The target is an ABC transporter related protein from Rhodomicrobium, possibly a single domain of it: MALALEDVTLKAGRATLLKDVSFAVEPGRLVAVLGPNGAGKSTALSVLAGDLKPQSGRVVIDGRDMATVAKSELARVRAVVGQHAAMSFPLTAYEVVALGAHPFAGPERDDIVEESMAAMDVLHLAGRDYPTLSGGERQRIQIARALVQLRPAAKDGARRYLLMDEPTAHLDLKHKILALECARAFADAGGGVLCILHDLGLAQEFSDEIVLLKAGAVFSDGASGNTLTGETISALFEIPVWRSKSLLATL

The starting design is a 63-residue minibinder: MRLIAEEVRIKDDPRPIVAAARVADDDDPDSPYTVLLYDPDAKGFADRKLVDVREYTRSELII

Modelled complex:
């Protein structure tokens, strides 16, 4: 059982954004996706989430073709943390997290919302207007919202998937670690996690598996300890091998 | 998914309801919105009290 891309190709006009991309996010595992800018990382995440339809291939969730799964059912089993549009209303941080809480009612909803906000070190911001917050504060609030969204699936023993596009962007070191520890704990509790990351050390430290994308294709993938080598990093980012080995040696 | 917040009303409910909604990244009229429902007796947005969070399809809402 997994959330997976199977032979996915996606085009936009004349450009091929993904070409024959296959990889899986298994329950209990954290997959880090790395690669140069323009490698197709965010596109792959959007296809995996069911937000973008591929030209060929398919997305499989727990043995089912995702194209056959109702959107309301998907929302209960997978959550996405990515970029967000500007709001026309000044929702509070609490209300933004509460958008994840639709299956709960009354005091239980409030407890779950507050628990997730405390875990992300944003409970003290609960009354603040979301648009007034920093990018890092908004990011942590979105992670909290996603955790609330997936809480009913965990309660029912269902499979659940957390997909995060650069969740450590805009965060200082303390909060980068907090976000990834949260993702690790989600995986350790039986969830499937995908994180797009740029930091090699964080990817190696927190992930079980690494997928390297280049030019819309899987360049290399495997266990985190086996995938980040001087040779693969040199070829992926087009830097001298000695530079890649030096960077990896400091991990 | 995109986070969008706007004022909406629910079709076939004669009361205006001040709520925020989240929309998926597609234009599917059956994609769920998550709607914050406030106490209808509140005296405006500043006094709002969250009473429920529910899921609606786009076709069930007036935006």

The site centres on a hydrophobic patch of target M87, F89, L91 and L99, with E95 alongside and H102 and K71 around it. Binder L3, A5, T34, L36 and F45 cover the patch, while binder Y38 and R48 make polar contacts with target E95. All structures and binding effects here come from computation, and none has been measured. Substitutions are always in the binder, and each mutant is built on and compared with the current lead.

Grafting L to G at position 36 and E to A at position 55 onto the starting design greatly loosens its predicted grip. Binder L36 reaches from strand 3 to target L91, E95 and L99, and binder E55, on strand 4, rests against target H102. The mutant has no reliably modelled binding position. Glycine plausibly empties the middle of the interface and destabilizes the strand, though the two changes are not separated.

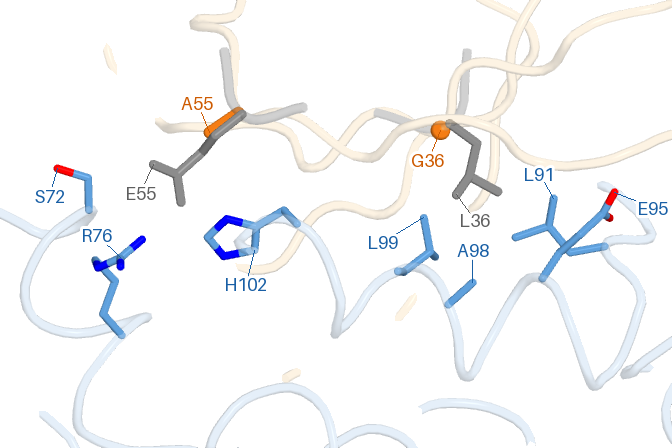
L to G at position 36 and E to A at position 55 near target L91, E95, L99 and H102, with old side chains gray, new ones orange and target residues blue. Only one of the repeated predictions is pictured each time, with dashes for its possible hydrogen bonds; the text follows the consensus of the predictions, so the two can differ.

With only L to M at position 36, the interface is predicted to become weaker. Methionine reaches the same target L91, E95 and L99. Elsewhere, binder E55 gains a hydrogen bond to target H102, while binder P32 and V53 lose target K71 and A101 respectively. Hydrophobicity alone seems insufficient, and leucine's branched, less flexible shape may fit better.

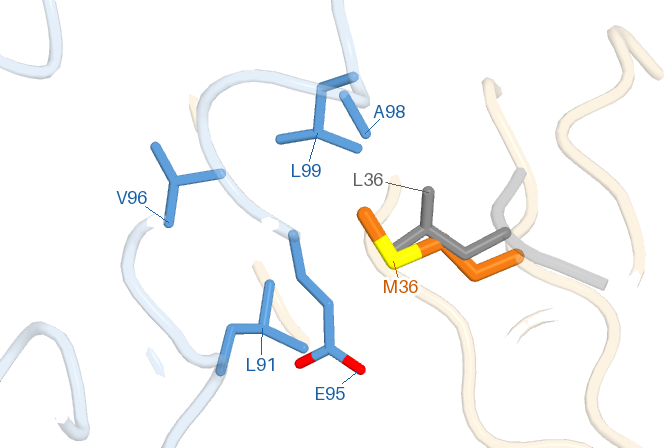
L to M at position 36, with target L91, E95 and L99.

Combining A to S at position 5 with E to D at position 7 seems to leave predicted affinity about intact. Binder A5, in a loop, contacts target M87, F89 and L91, whereas serine only grazes F89. The shorter acid at position 7 loses an already marginal contact with target F89. New packing by binder M1 and L3 may compensate. Neither substitution is kept.

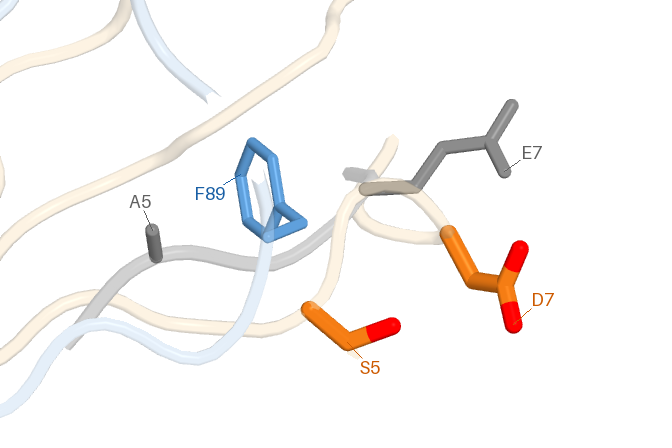
A to S at position 5 and E to D at position 7 beside target F89, with the old binder superposed on the new pose.

Adding E to R at position 7 and R to Q at position 22 leaves the modelled grip essentially unchanged. Binder R22, on strand 2, lies near target R145, so glutamine removes a possible repulsion, but the pair brings no net benefit. Neither new side chain holds a lasting target contact, and the starting design remains the current lead.

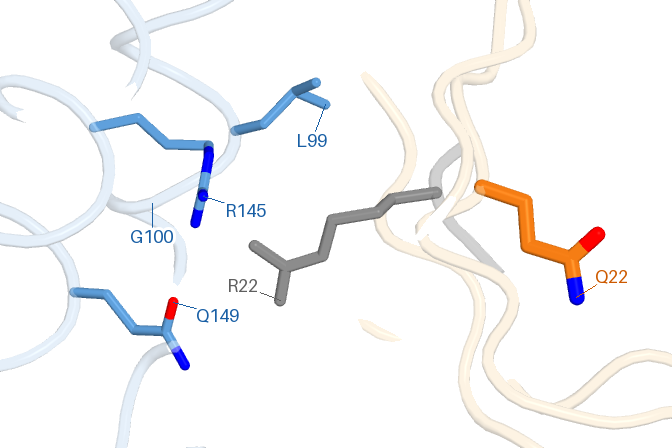
R to Q at position 22, with target L99, R145 and Q149.

Under L to A at position 36 and F to M at position 45, the interface is expected to weaken. Binder F45 normally lies against target F89, but this mutant cannot be placed with confidence. Alanine is probably too short to replace the central leucine, and losing the aromatic ring may add to the cost.

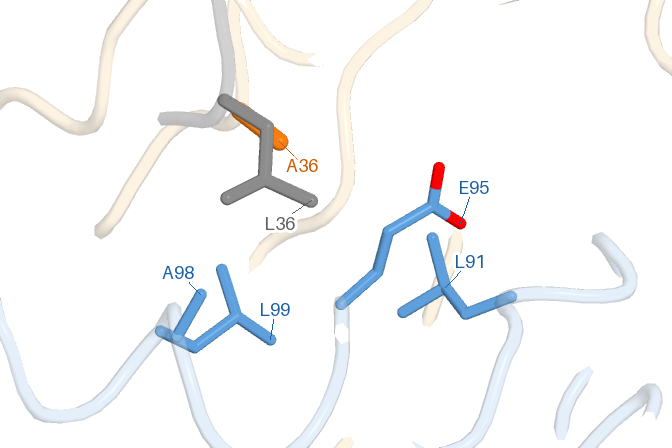
L to A at position 36, with target L91, E95, A98 and L99.

Pairing F to W at position 45 with E to L at position 55 appears to enhance computed affinity. From its loop, binder W45 keeps target F89 and also reaches L91, while binder L55 lies against target H102 as the glutamate did. The larger ring covering more hydrophobic surface is a reasonable explanation, although it is never tested alone. This mutant becomes the current lead.

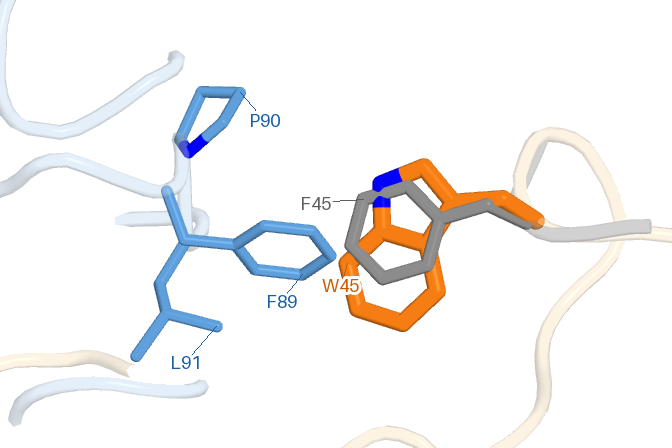
F to W at position 45, with target F89, P90 and L91.

Putting L to Y at position 36 and R to Q at position 54 onto that lead sharply loosens its predicted hold. Binder L36 is nested among target L91, E95, A98 and L99, while binder R54, on strand 4, only brushes target H102. No dependable complex emerges for the mutant. Tyrosine may be too bulky for the space, but position 54 could share the blame.

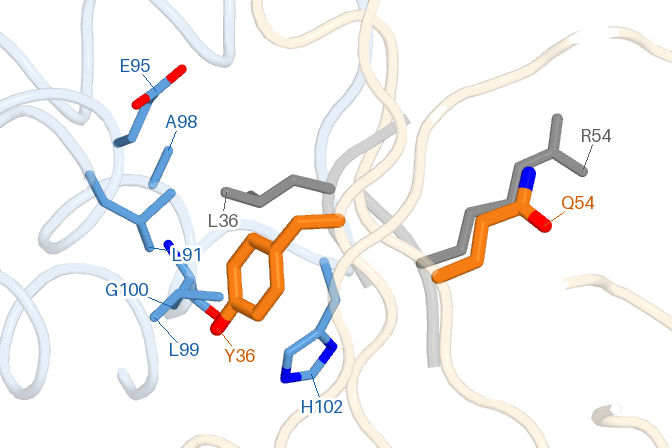
L to Y at position 36 and R to Q at position 54, superposed on the earlier pose near target L91, E95, L99 and H102.

With S to D at position 31 and V to A at position 53, the modelled interface becomes neither clearly stronger nor weaker. Binder D31 turns a glancing loop contact with target K71 into a salt bridge. On strand 4, alanine only skims target A98, A101 and H102, where valine packed. Binder T34 and D52 gain polar contacts and binder W45 loses target L91, so gains and losses may cancel. The current lead stays.

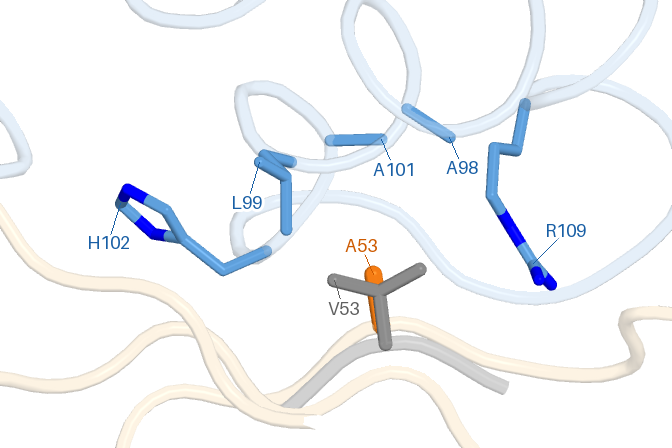
V to A at position 53, with target A98, A101, H102 and R109.

T to V at position 34 together with L to E at position 55 seems to preserve predicted affinity. Binder V34, on strand 3, keeps target L99 and adds H102. The restored binder E55 still contacts target H102 and forms a salt bridge with target R76. This suggests leucine is not essential at position 55, but neither change is carried forward.

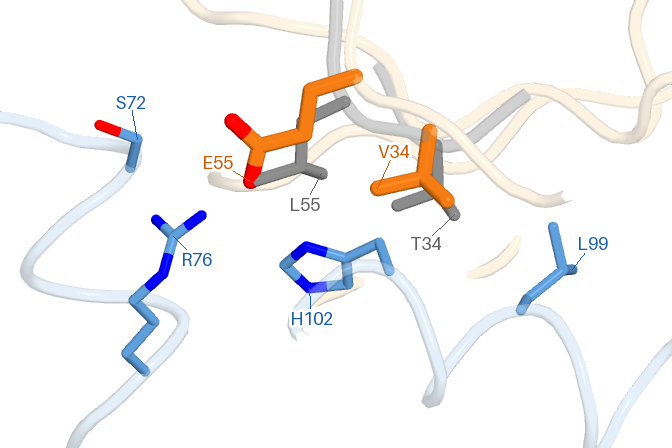
L to E at position 55 and T to V at position 34, with target R76, L99 and H102.

Grafting E to G at position 7 and A to I at position 24 onto the current lead improves its predicted grip. Binder A24, in a loop, has no persistent contact, but isoleucine reaches target K71 and L74, and the neighbouring binder D25 gains a backbone hydrogen bond to target D51. Position 7 gives up target F89, and binder L3 and A5 shed some contacts too. Extra packing against leucine and the lysine's hydrocarbon stem plausibly outweighs those losses, though glycine may contribute. Both substitutions are kept.

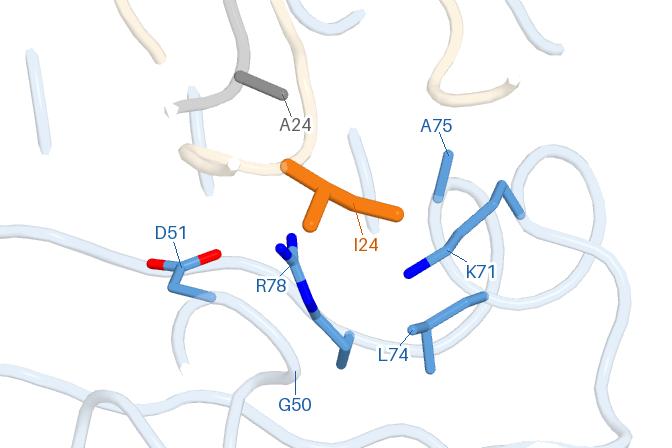
A to I at position 24 near target D51, K71 and L74, with the old binder superposed on the new pose.

Under L to S at position 50, the interface is expected to stay about as strong. This loop leucine only skims target Y94, A98 and R109, and serine sits just as lightly by target R109 and D110. Contacts shift elsewhere, including binder L36 losing target L91 and L99 and binder T34 gaining target H102, with no clear net effect. The current lead keeps leucine.

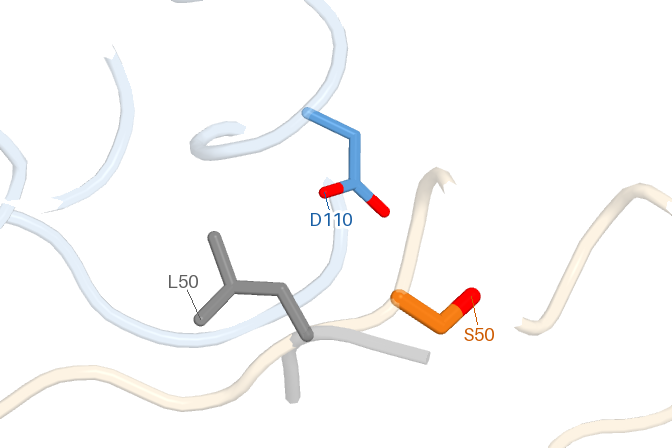
L to S at position 50 near target D110, with the old binder superposed on the new pose.

D to I at position 28 plus L to M at position 50 seems to diminish computed affinity severely. Binder D28, in a loop, lies against target K71 and forms a salt bridge with it, which isoleucine cannot do. The mutant has no trustworthy placement. Since position 50 has only light contacts and tolerates serine, the lost charge is the likelier cause, though that is an inference.

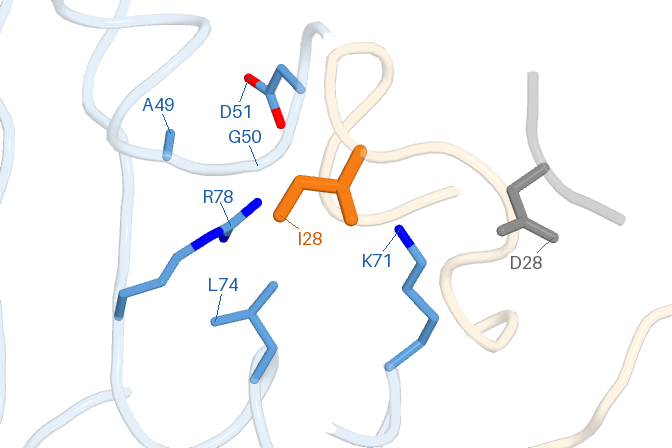
D to I at position 28, superposed on the earlier pose near target D51, K71 and L74.

Introducing I to L at position 17 tightens the modelled grip. Neither residue at this strand 2 position makes a sustained target contact, and binder V18 and A19 actually lose packing with target F89 and L91. The contacts do not explain the gain. The mutant becomes the current lead.

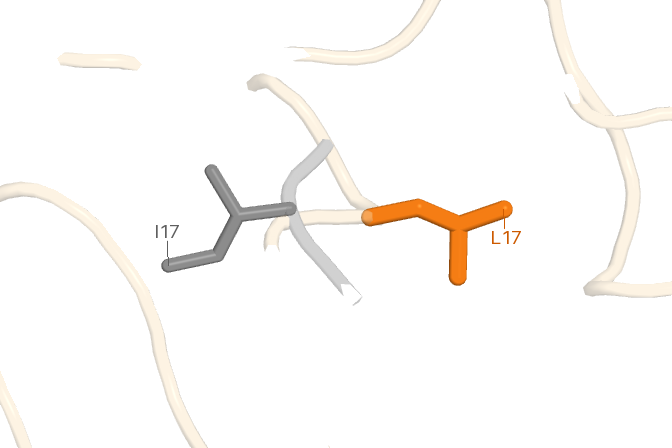
I to L at position 17, with no target residue near enough to be drawn.

With L to A at position 50 and R to Q at position 54, the interface is predicted to become much weaker. In this lead, binder L50 rests on target Y94, whereas alanine only grazes target R109 and D110. Position 54 brushes target H102 either way. Binder K49 picks up target Y94 and E114, but binder A21, D26 and L36 lose contacts. Given the earlier tolerance of serine at position 50, truncation is an uncertain explanation. Both mutants carrying Q54 fare very poorly, so the arginine may matter in a way its contacts do not show.

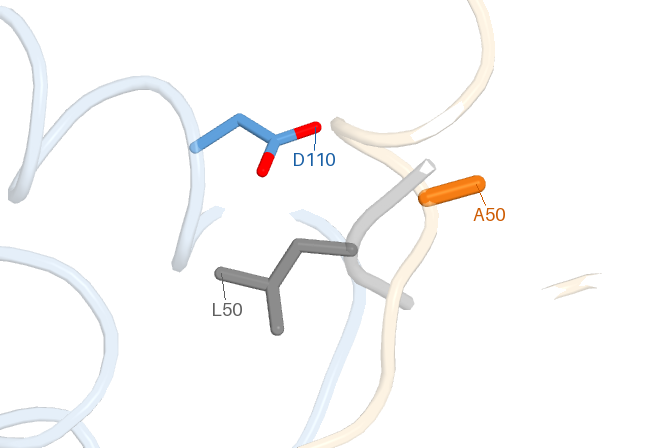
L to A at position 50 near target D110, with the old binder superposed on the new pose.

A to S at position 21 with D to S at position 52 appears to reduce predicted affinity greatly. Position 21, on strand 2, contacts target L99 before and after, and position 52, on strand 4, stays marginal near target R109. Elsewhere, binder T34 loses its hydrogen bond to the target L99 backbone, and binder D28 and L50 lose packing with target K71 and Y94. A hydroxyl against leucine, or a missing negative charge near arginine, could be responsible. Neither substitution is kept.

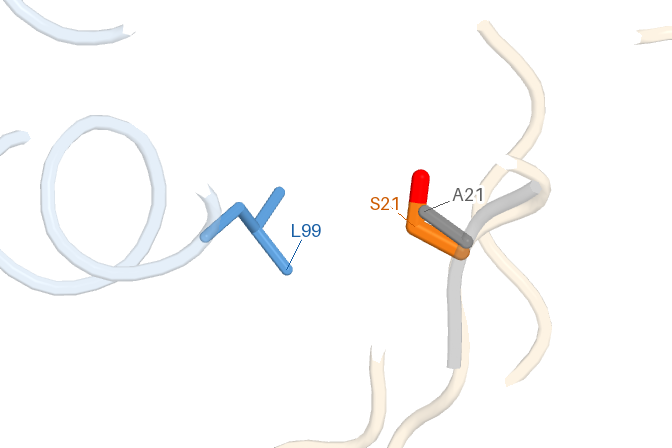
A to S at position 21, with target L99.

The best design overall carries E to G at position 7, I to L at position 17, A to I at position 24, F to W at position 45 and E to L at position 55. It has a confidently modelled interface and is predicted to bind far better than the start: MRLIAEGVRIKDDPRPLVAAARVIDDDDPDSPYTVLLYDPDAKGWADRKLVDVRLYTRSELII

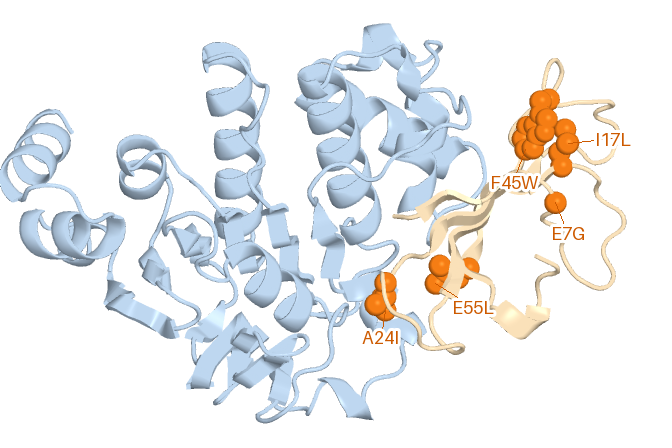
The whole final complex, with the target pale blue, the binder pale orange and side chains that differ from the start as orange spheres.

For this target, the predictions favor a closely fitted hydrophobic centre: leucine at binder position 36 against target L91, A98 and L99, alanine at 21, and a large aromatic at 45 over target F89. Binder Y38 and R48 provide polar partners for target E95, though neither is varied. Around target K71, they favor a branched hydrophobe at binder position 24 and an acid at 28. Leucine is preferred at 17, while 5, 7 and 55 look more forgiving. Most of these preferences rest on paired substitutions. The predictions argue most consistently against replacing binder L36, and more tentatively against making position 21 polar or removing the charges of binder D28, D52 and R54.